Changing a nanobody against a bacterial SpoVG family protein

Target, a SpoVG family protein or possibly one domain of it: MNITEVHVRMNARGKLRAFASITIDGWFVVRGLKVIEKVTGDLFVAMPTRDDNGRDICHPVHQQGRAYLTERVLAAYETTARGARDRDRQPTEGAQPQADA

Starting nanobody, numbered sequentially along the chain: EVQLAESGGGLVEPGGSLRLSCAASGRTDTIVSMGWGRQAPGKQRELVATIFGSGVRNYVDSVKGRFTISRDNAKNTVYLQMNSLKPEDTAVYYCNARSLDGSGTAKSSWGQGTQVTVSS

All structures here are computer models, and the effects on binding are predicted from them rather than measured.

1. Q: The starting nanobody is the first parent sequence. Its Ser108, in CDR3, grazes target Asp42. What does changing serine 108 to threonine do? A: The change is predicted to diminish binding greatly, and no reliable complex emerges. Threonine keeps the hydroxyl but adds a methyl branch, which may crowd this spot or disturb the loop.

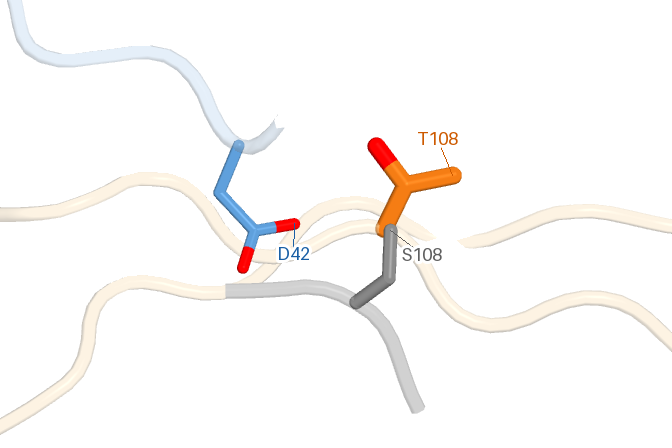
Serine 108 to threonine near target Asp42, with old side chains gray, new ones orange and target residues blue. Dashes in these pictures mark polar contacts in a single prediction; the text follows the consensus of the predictions, so the two can differ.

2. Q: In CDR2, Arg57 has no lasting contact with the target, and Asn58 brushes target Glu78, Thr79 and Arg82. What follows from arginine 57 to lysine with asparagine 58 to leucine? A: The pair is predicted to boost binding, and this mutant becomes the parent sequence. Lys57 stays unengaged, while Leu58 rests against Glu78. Leucine may suit the carbon stem of that glutamate, though neither change is tested alone.

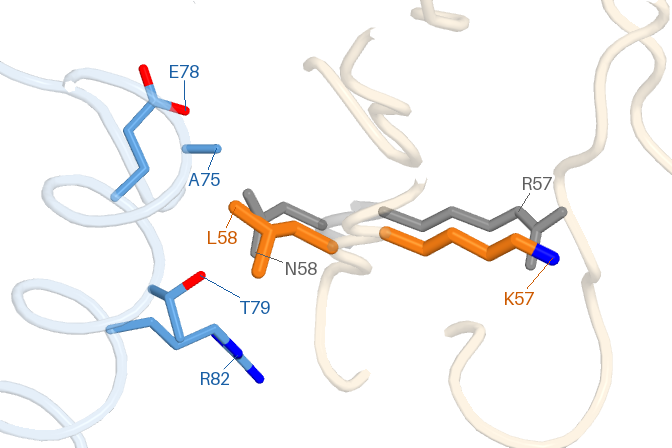
Arginine 57 to lysine and asparagine 58 to leucine, with target Ala75, Glu78, Thr79 and Arg82.

3. Q: In CDR3, Gly104 lightly touches target Phe44 and Arg66, and Ser108 skims Asp42. How does glycine 104 to isoleucine with serine 108 to lysine fare? A: These changes are predicted to diminish binding sharply. The nanobody repositions: Ile104 and Lys108 only graze target Ala76 and Glu71, respectively, and its Leu100 leaves target Thr70. Either larger side chain could have unsettled the loop.

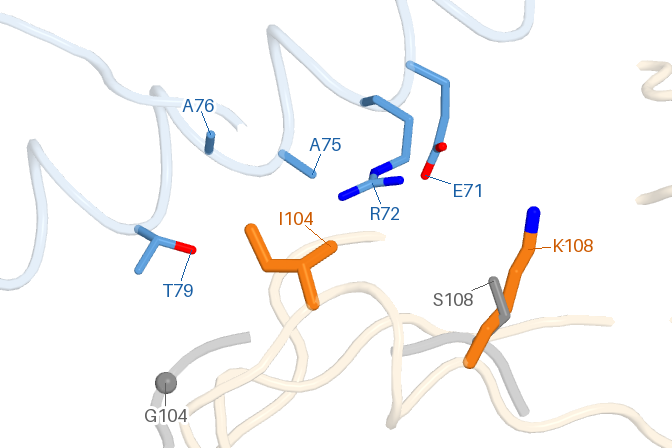
Glycine 104 to isoleucine and serine 108 to lysine, with the old binder overlaid on the new pose near target Glu71, Arg72 and Ala76.

4. Q: Thr105 in CDR3 lies against target Asp42. What is the effect of threonine 105 to arginine? A: Predicted binding is greatly diminished, with no dependable placement of the nanobody. Arginine could in principle pair with aspartate, but its length may not fit here, and nearby target Lys38 could repel it.

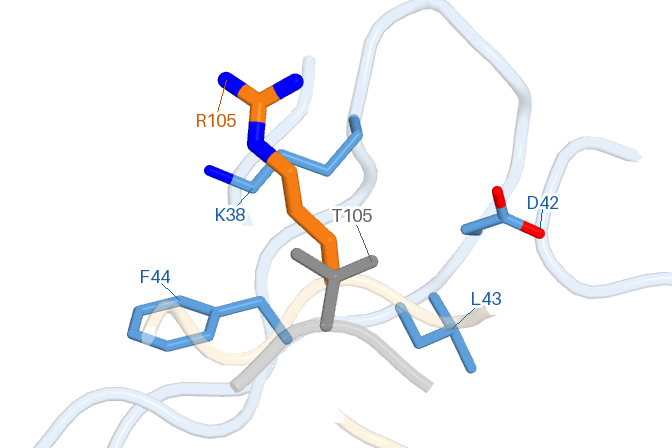
Threonine 105 to arginine, overlaid on the parent's pose beside target Lys38, Asp42, Leu43 and Phe44.

5. Q: Neither Ser99 nor Gly102 in CDR3 contacts the target consistently. What comes of serine 99 to alanine with glycine 102 to serine? A: Together they are predicted to boost binding, and both pass into the parent sequence. Neither new residue engages the target, so contacts do not explain the gain. Replacing a flexible glycine might steady the loop, but either change could be responsible.

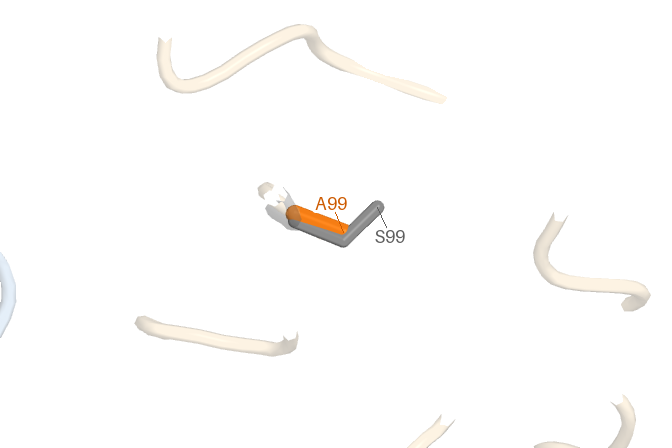
Serine 99 to alanine, with no target residue near enough to draw.

6. Q: Leu58 in CDR2 rests on target Glu78, and Ala106 in CDR3 forms a backbone-to-backbone hydrogen bond with target Leu43. What about leucine 58 to isoleucine with alanine 106 to serine? A: This mutant is predicted to diminish binding markedly. Yet Ile58 touches both Glu78 and Arg82, and Ser106 keeps the backbone bond. The nanobody also gains a salt bridge from Asp61 to target Arg82 and a backbone hydrogen bond from Asp101 to target Gln63. These contacts leave the loss unexplained.

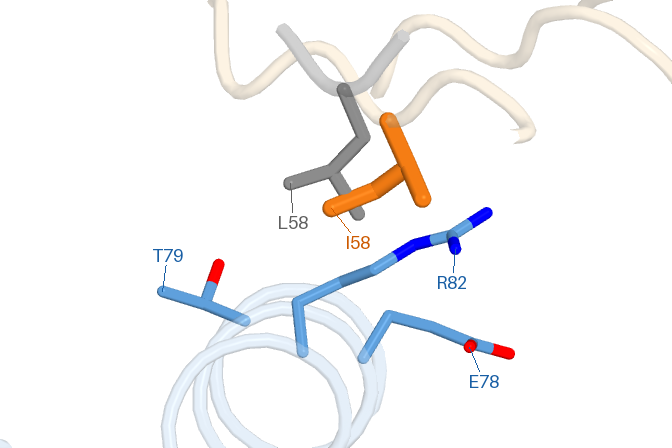
Leucine 58 to isoleucine beside target Glu78, Thr79 and Arg82.

7. Q: Phe52 in CDR2 sits against Glu71, Leu74, Ala75 and Glu78 of a target helix. What does phenylalanine 52 to leucine do? A: It is predicted to diminish binding severely, leaving the complex uncertain. Leucine is also hydrophobic, but probably cannot cover the stretch of helix that the broad ring spans.

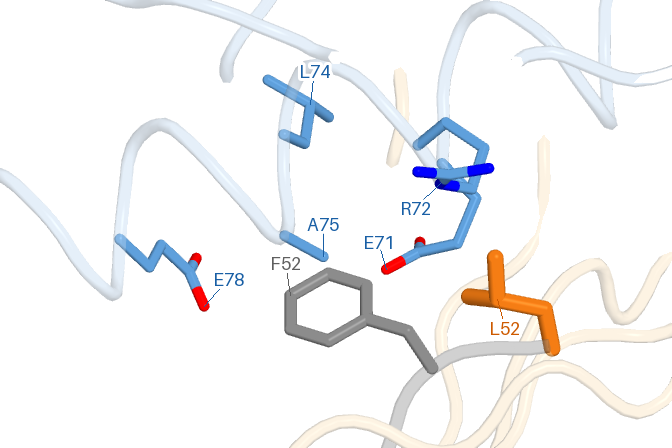
Phenylalanine 52 to leucine beside target Glu71, Leu74, Ala75 and Glu78.

8. Q: Tyr59 in CDR2 and Ala106 in CDR3 hydrogen-bond through their backbones to target Arg82 and Leu43, respectively. How does tyrosine 59 to phenylalanine with alanine 106 to valine compare? A: Predicted binding is essentially unchanged, so the parent sequence stays. Both bonds survive, as backbone bonds can when side chains change. Val106 adds contact with target Leu43 and Leu74, and the nanobody's Thr105 bonds to target Lys38. Both changes may be tolerated, or their effects may cancel.

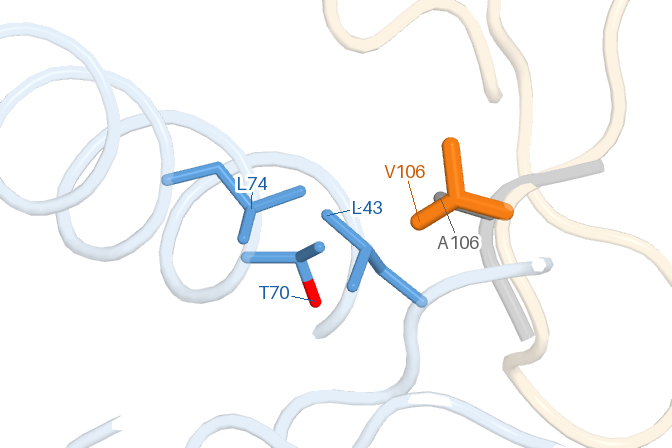
Alanine 106 to valine beside target Leu43, Thr70 and Leu74.

9. Q: Val32 in CDR1 nestles against target Ala67, Thr70 and Glu71. What results from valine 32 to phenylalanine? A: The ring is predicted to diminish binding greatly, and no trustworthy complex forms. Valine already meets the helix closely, so there is probably no room for a much larger side chain.

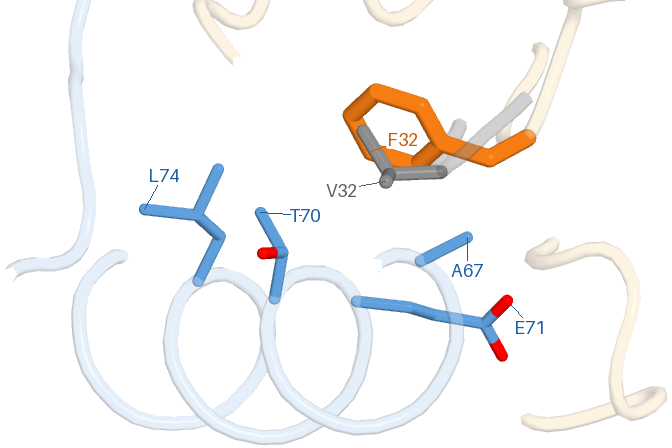
Valine 32 to phenylalanine beside target Ala67, Thr70, Glu71 and Leu74.

10. Q: Asp29 in CDR1 brushes target Gln64 and Ala67, while Leu100 in CDR3 lies across Arg66, Ala67 and Thr70. What follows from aspartate 29 to isoleucine with leucine 100 to lysine? A: Binding is predicted to be much diminished, and the nanobody's position is unresolved. Lysine would put a positive charge near target Arg66 in place of a hydrophobic contact, though losing the polar Asp29 may also matter.

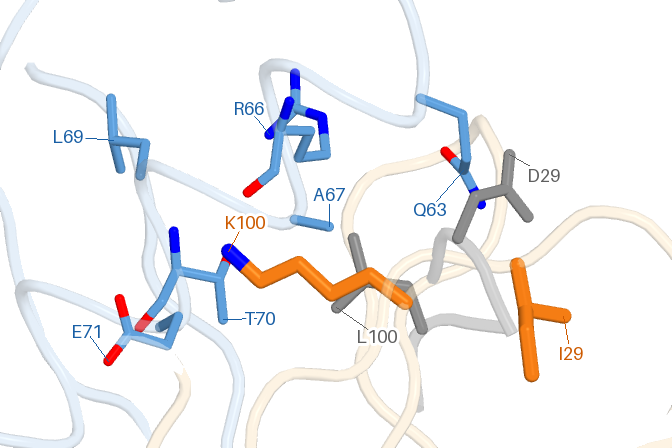
Aspartate 29 to isoleucine and leucine 100 to lysine, overlaid on the parent's pose near target Gln63, Arg66, Ala67 and Thr70.

11. Q: In CDR3, Arg98 forms a salt bridge with target Glu78, and Ser103 grazes Phe44. What is the effect of arginine 98 to lysine with serine 103 to valine? A: The combination is predicted to diminish binding. Lys98 loses the bridge and Val103 still only grazes Phe44, although the nanobody's Asp61 pairs with target Arg82. Lysine may lack the reach and forked tip that let arginine hold Glu78, but valine's share of the loss is unknown.

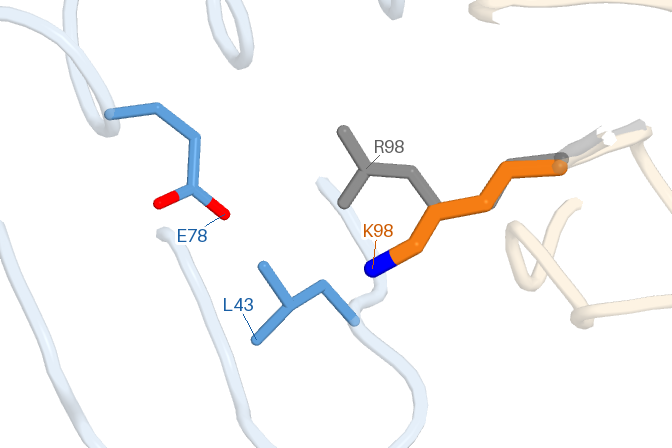
Arginine 98 to lysine beside target Leu43 and Glu78.

12. Q: Val32 in CDR1 contacts target Ala67, Thr70 and Glu71, and Ser108 in CDR3 brushes Asp42. What about valine 32 to lysine with serine 108 to lysine? A: The two are predicted to diminish binding steeply, with no credible complex. Despite the acidic target residues nearby, lysine may be too long for either position, each of which has already rejected a larger side chain alone.

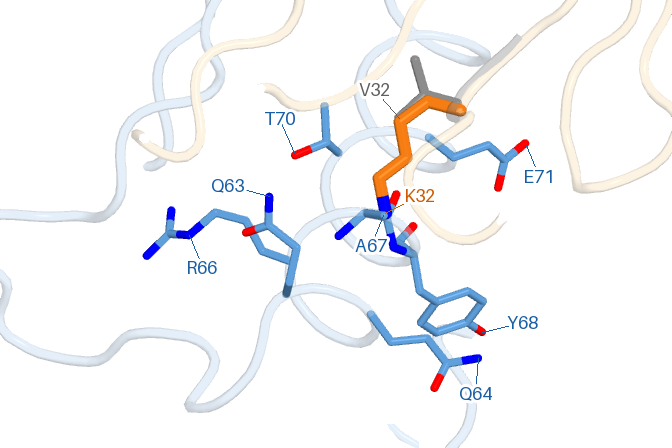
Valine 32 to lysine, overlaid on the parent's pose near target Ala67, Thr70 and Glu71.

13. Q: In CDR3, Leu100 covers target Arg66, Ala67 and Thr70, and Ser108 skims Asp42. How does leucine 100 to glutamine with serine 108 to tyrosine fare? A: This pair is predicted to diminish binding heavily. The nanobody settles differently, with Gln100 touching target Arg66 and hydrogen-bonding to Thr70 and the Ala67 backbone, while Tyr108 only skims Asp42. Polar bonds may be a poor substitute for leucine's hydrophobic contact, or tyrosine's bulk may be the cause.

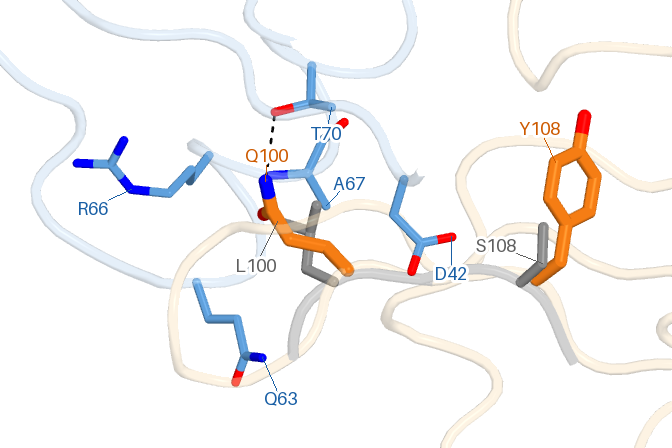
Leucine 100 to glutamine and serine 108 to tyrosine, with target Asp42, Arg66, Ala67 and Thr70.

14. Q: Asp101 in CDR3 makes slight contact with target Gln63. What does aspartate 101 to tyrosine do? A: Predicted binding is strongly diminished, and the model finds no convincing arrangement. So slight a contact hardly explains this; aspartate may help shape the loop, or the ring may not fit.

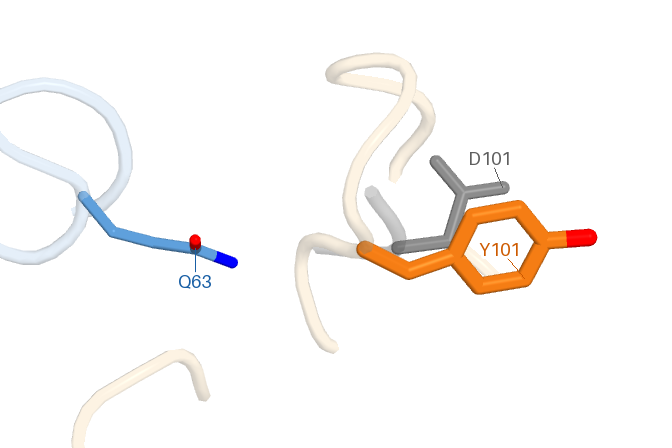
Aspartate 101 to tyrosine near target Gln63.

15. Q: Thr30 in CDR1 lightly touches target Gln63 and Ala67. What comes of threonine 30 to leucine? A: Leucine is predicted to boost binding, making this mutant the parent sequence. Leu30 rests on target Gln63. The nanobody also gains a hydrogen bond from Asp29 to target Gln64, a backbone bond from Asp101 to Gln63 and the salt bridge from Asp61 to Arg82. The longer hydrophobic side chain probably seats CDR1 more snugly.

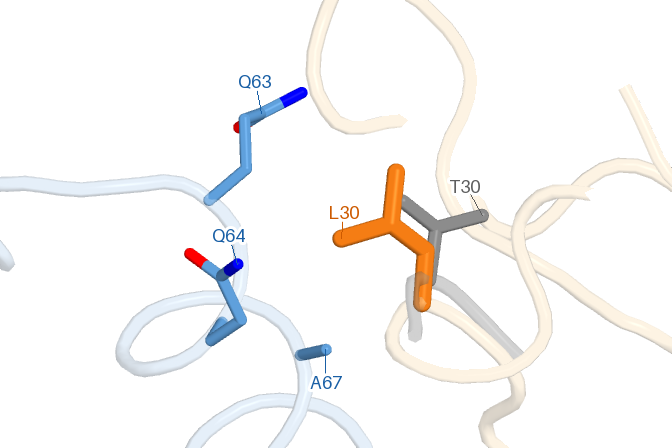
Threonine 30 to leucine beside target Gln63, Gln64 and Ala67.

16. Q: Leu30 in CDR1 now lies against target Gln63. What results from leucine 30 to tyrosine? A: The change is predicted to diminish binding. Tyr30 touches both Gln63 and Gln64, but the nanobody's Asp29 loses its hydrogen bond and close contact with Gln64. The ring seems to displace a useful neighbor.

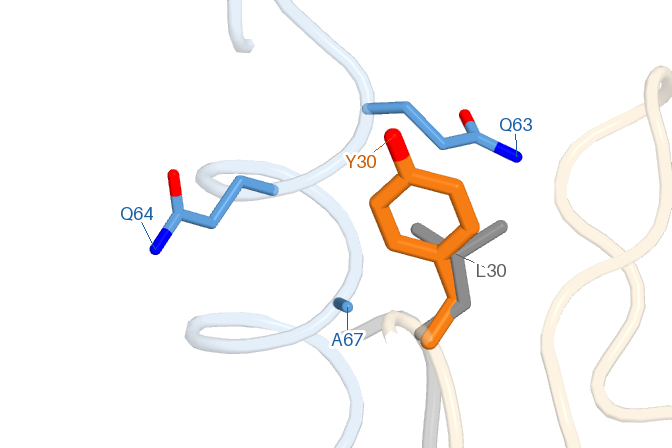
Leucine 30 to tyrosine beside target Gln63, Gln64 and Ala67.

17. Q: Ser54 in CDR2 hydrogen-bonds to target Glu71 through both backbone and side chain, and Ala106 in CDR3 bonds to the Leu43 backbone. What follows from serine 54 to methionine with alanine 106 to tryptophan? A: They are predicted to diminish binding greatly, and no reliable complex remains. Methionine lacks serine's hydroxyl, and tryptophan may overfill the space beside target Leu43; either could account for the loss.

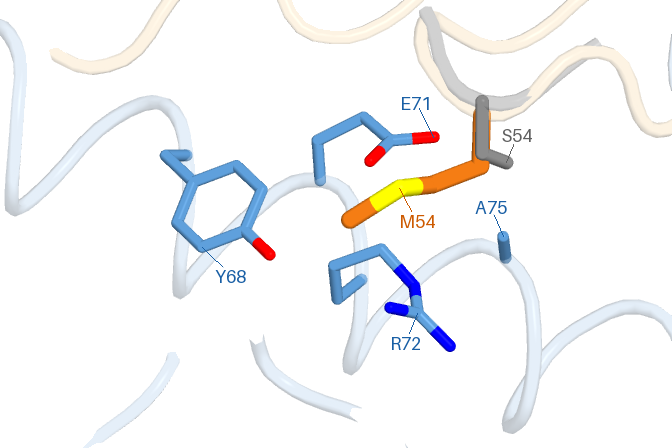
Serine 54 to methionine, overlaid on the parent's pose near target Tyr68, Glu71, Arg72 and Ala75.

The best design is mutant 15, with a confidently modelled interface and predicted binding far above that of the starting nanobody. It carries threonine 30 to leucine, arginine 57 to lysine, asparagine 58 to leucine, serine 99 to alanine and glycine 102 to serine.

Final nanobody: EVQLAESGGGLVEPGGSLRLSCAASGRTDLIVSMGWGRQAPGKQRELVATIFGSGVKLYVDSVKGRFTISRDNAKNTVYLQMNSLKPEDTAVYYCNARALDSSGTAKSSWGQGTQVTVSS

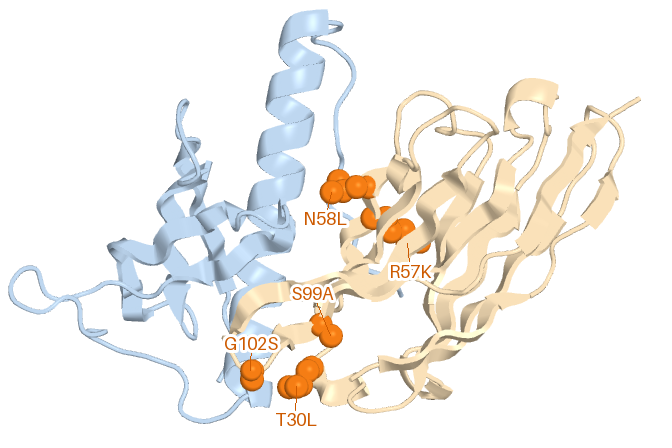
The final complex, with the target pale blue, the nanobody pale orange and the changed side chains as orange spheres.

The predictions favor a binder that covers the target's helical surface from Gln63 to Thr79 with well-fitted hydrophobic side chains: leucine at 30, compact valine at 32, an aromatic ring at 52 and, on the evidence of paired changes, leucines at 58 and 100. Polar contacts surround them. The nanobody's Gly53 and Ser54 bond to target Glu71, Arg98 to Glu78, Asp29 to Gln64, and framework Asp61 to Arg82 and Arg89. CDR3 meets the target strand at Asp42 and Leu43 through Thr105 and the backbones of Ala106 and Ser108.

The predictions favor keeping serine at 108 and aspartate at 101, though both initially seem peripheral. They disfavor rings at 30, 32 and 101, leucine at 52, and long positive side chains added merely because a target acid is near. Extra contacts alone do not reliably boost predicted binding, so the preferred changes are modest ones that preserve the existing fit.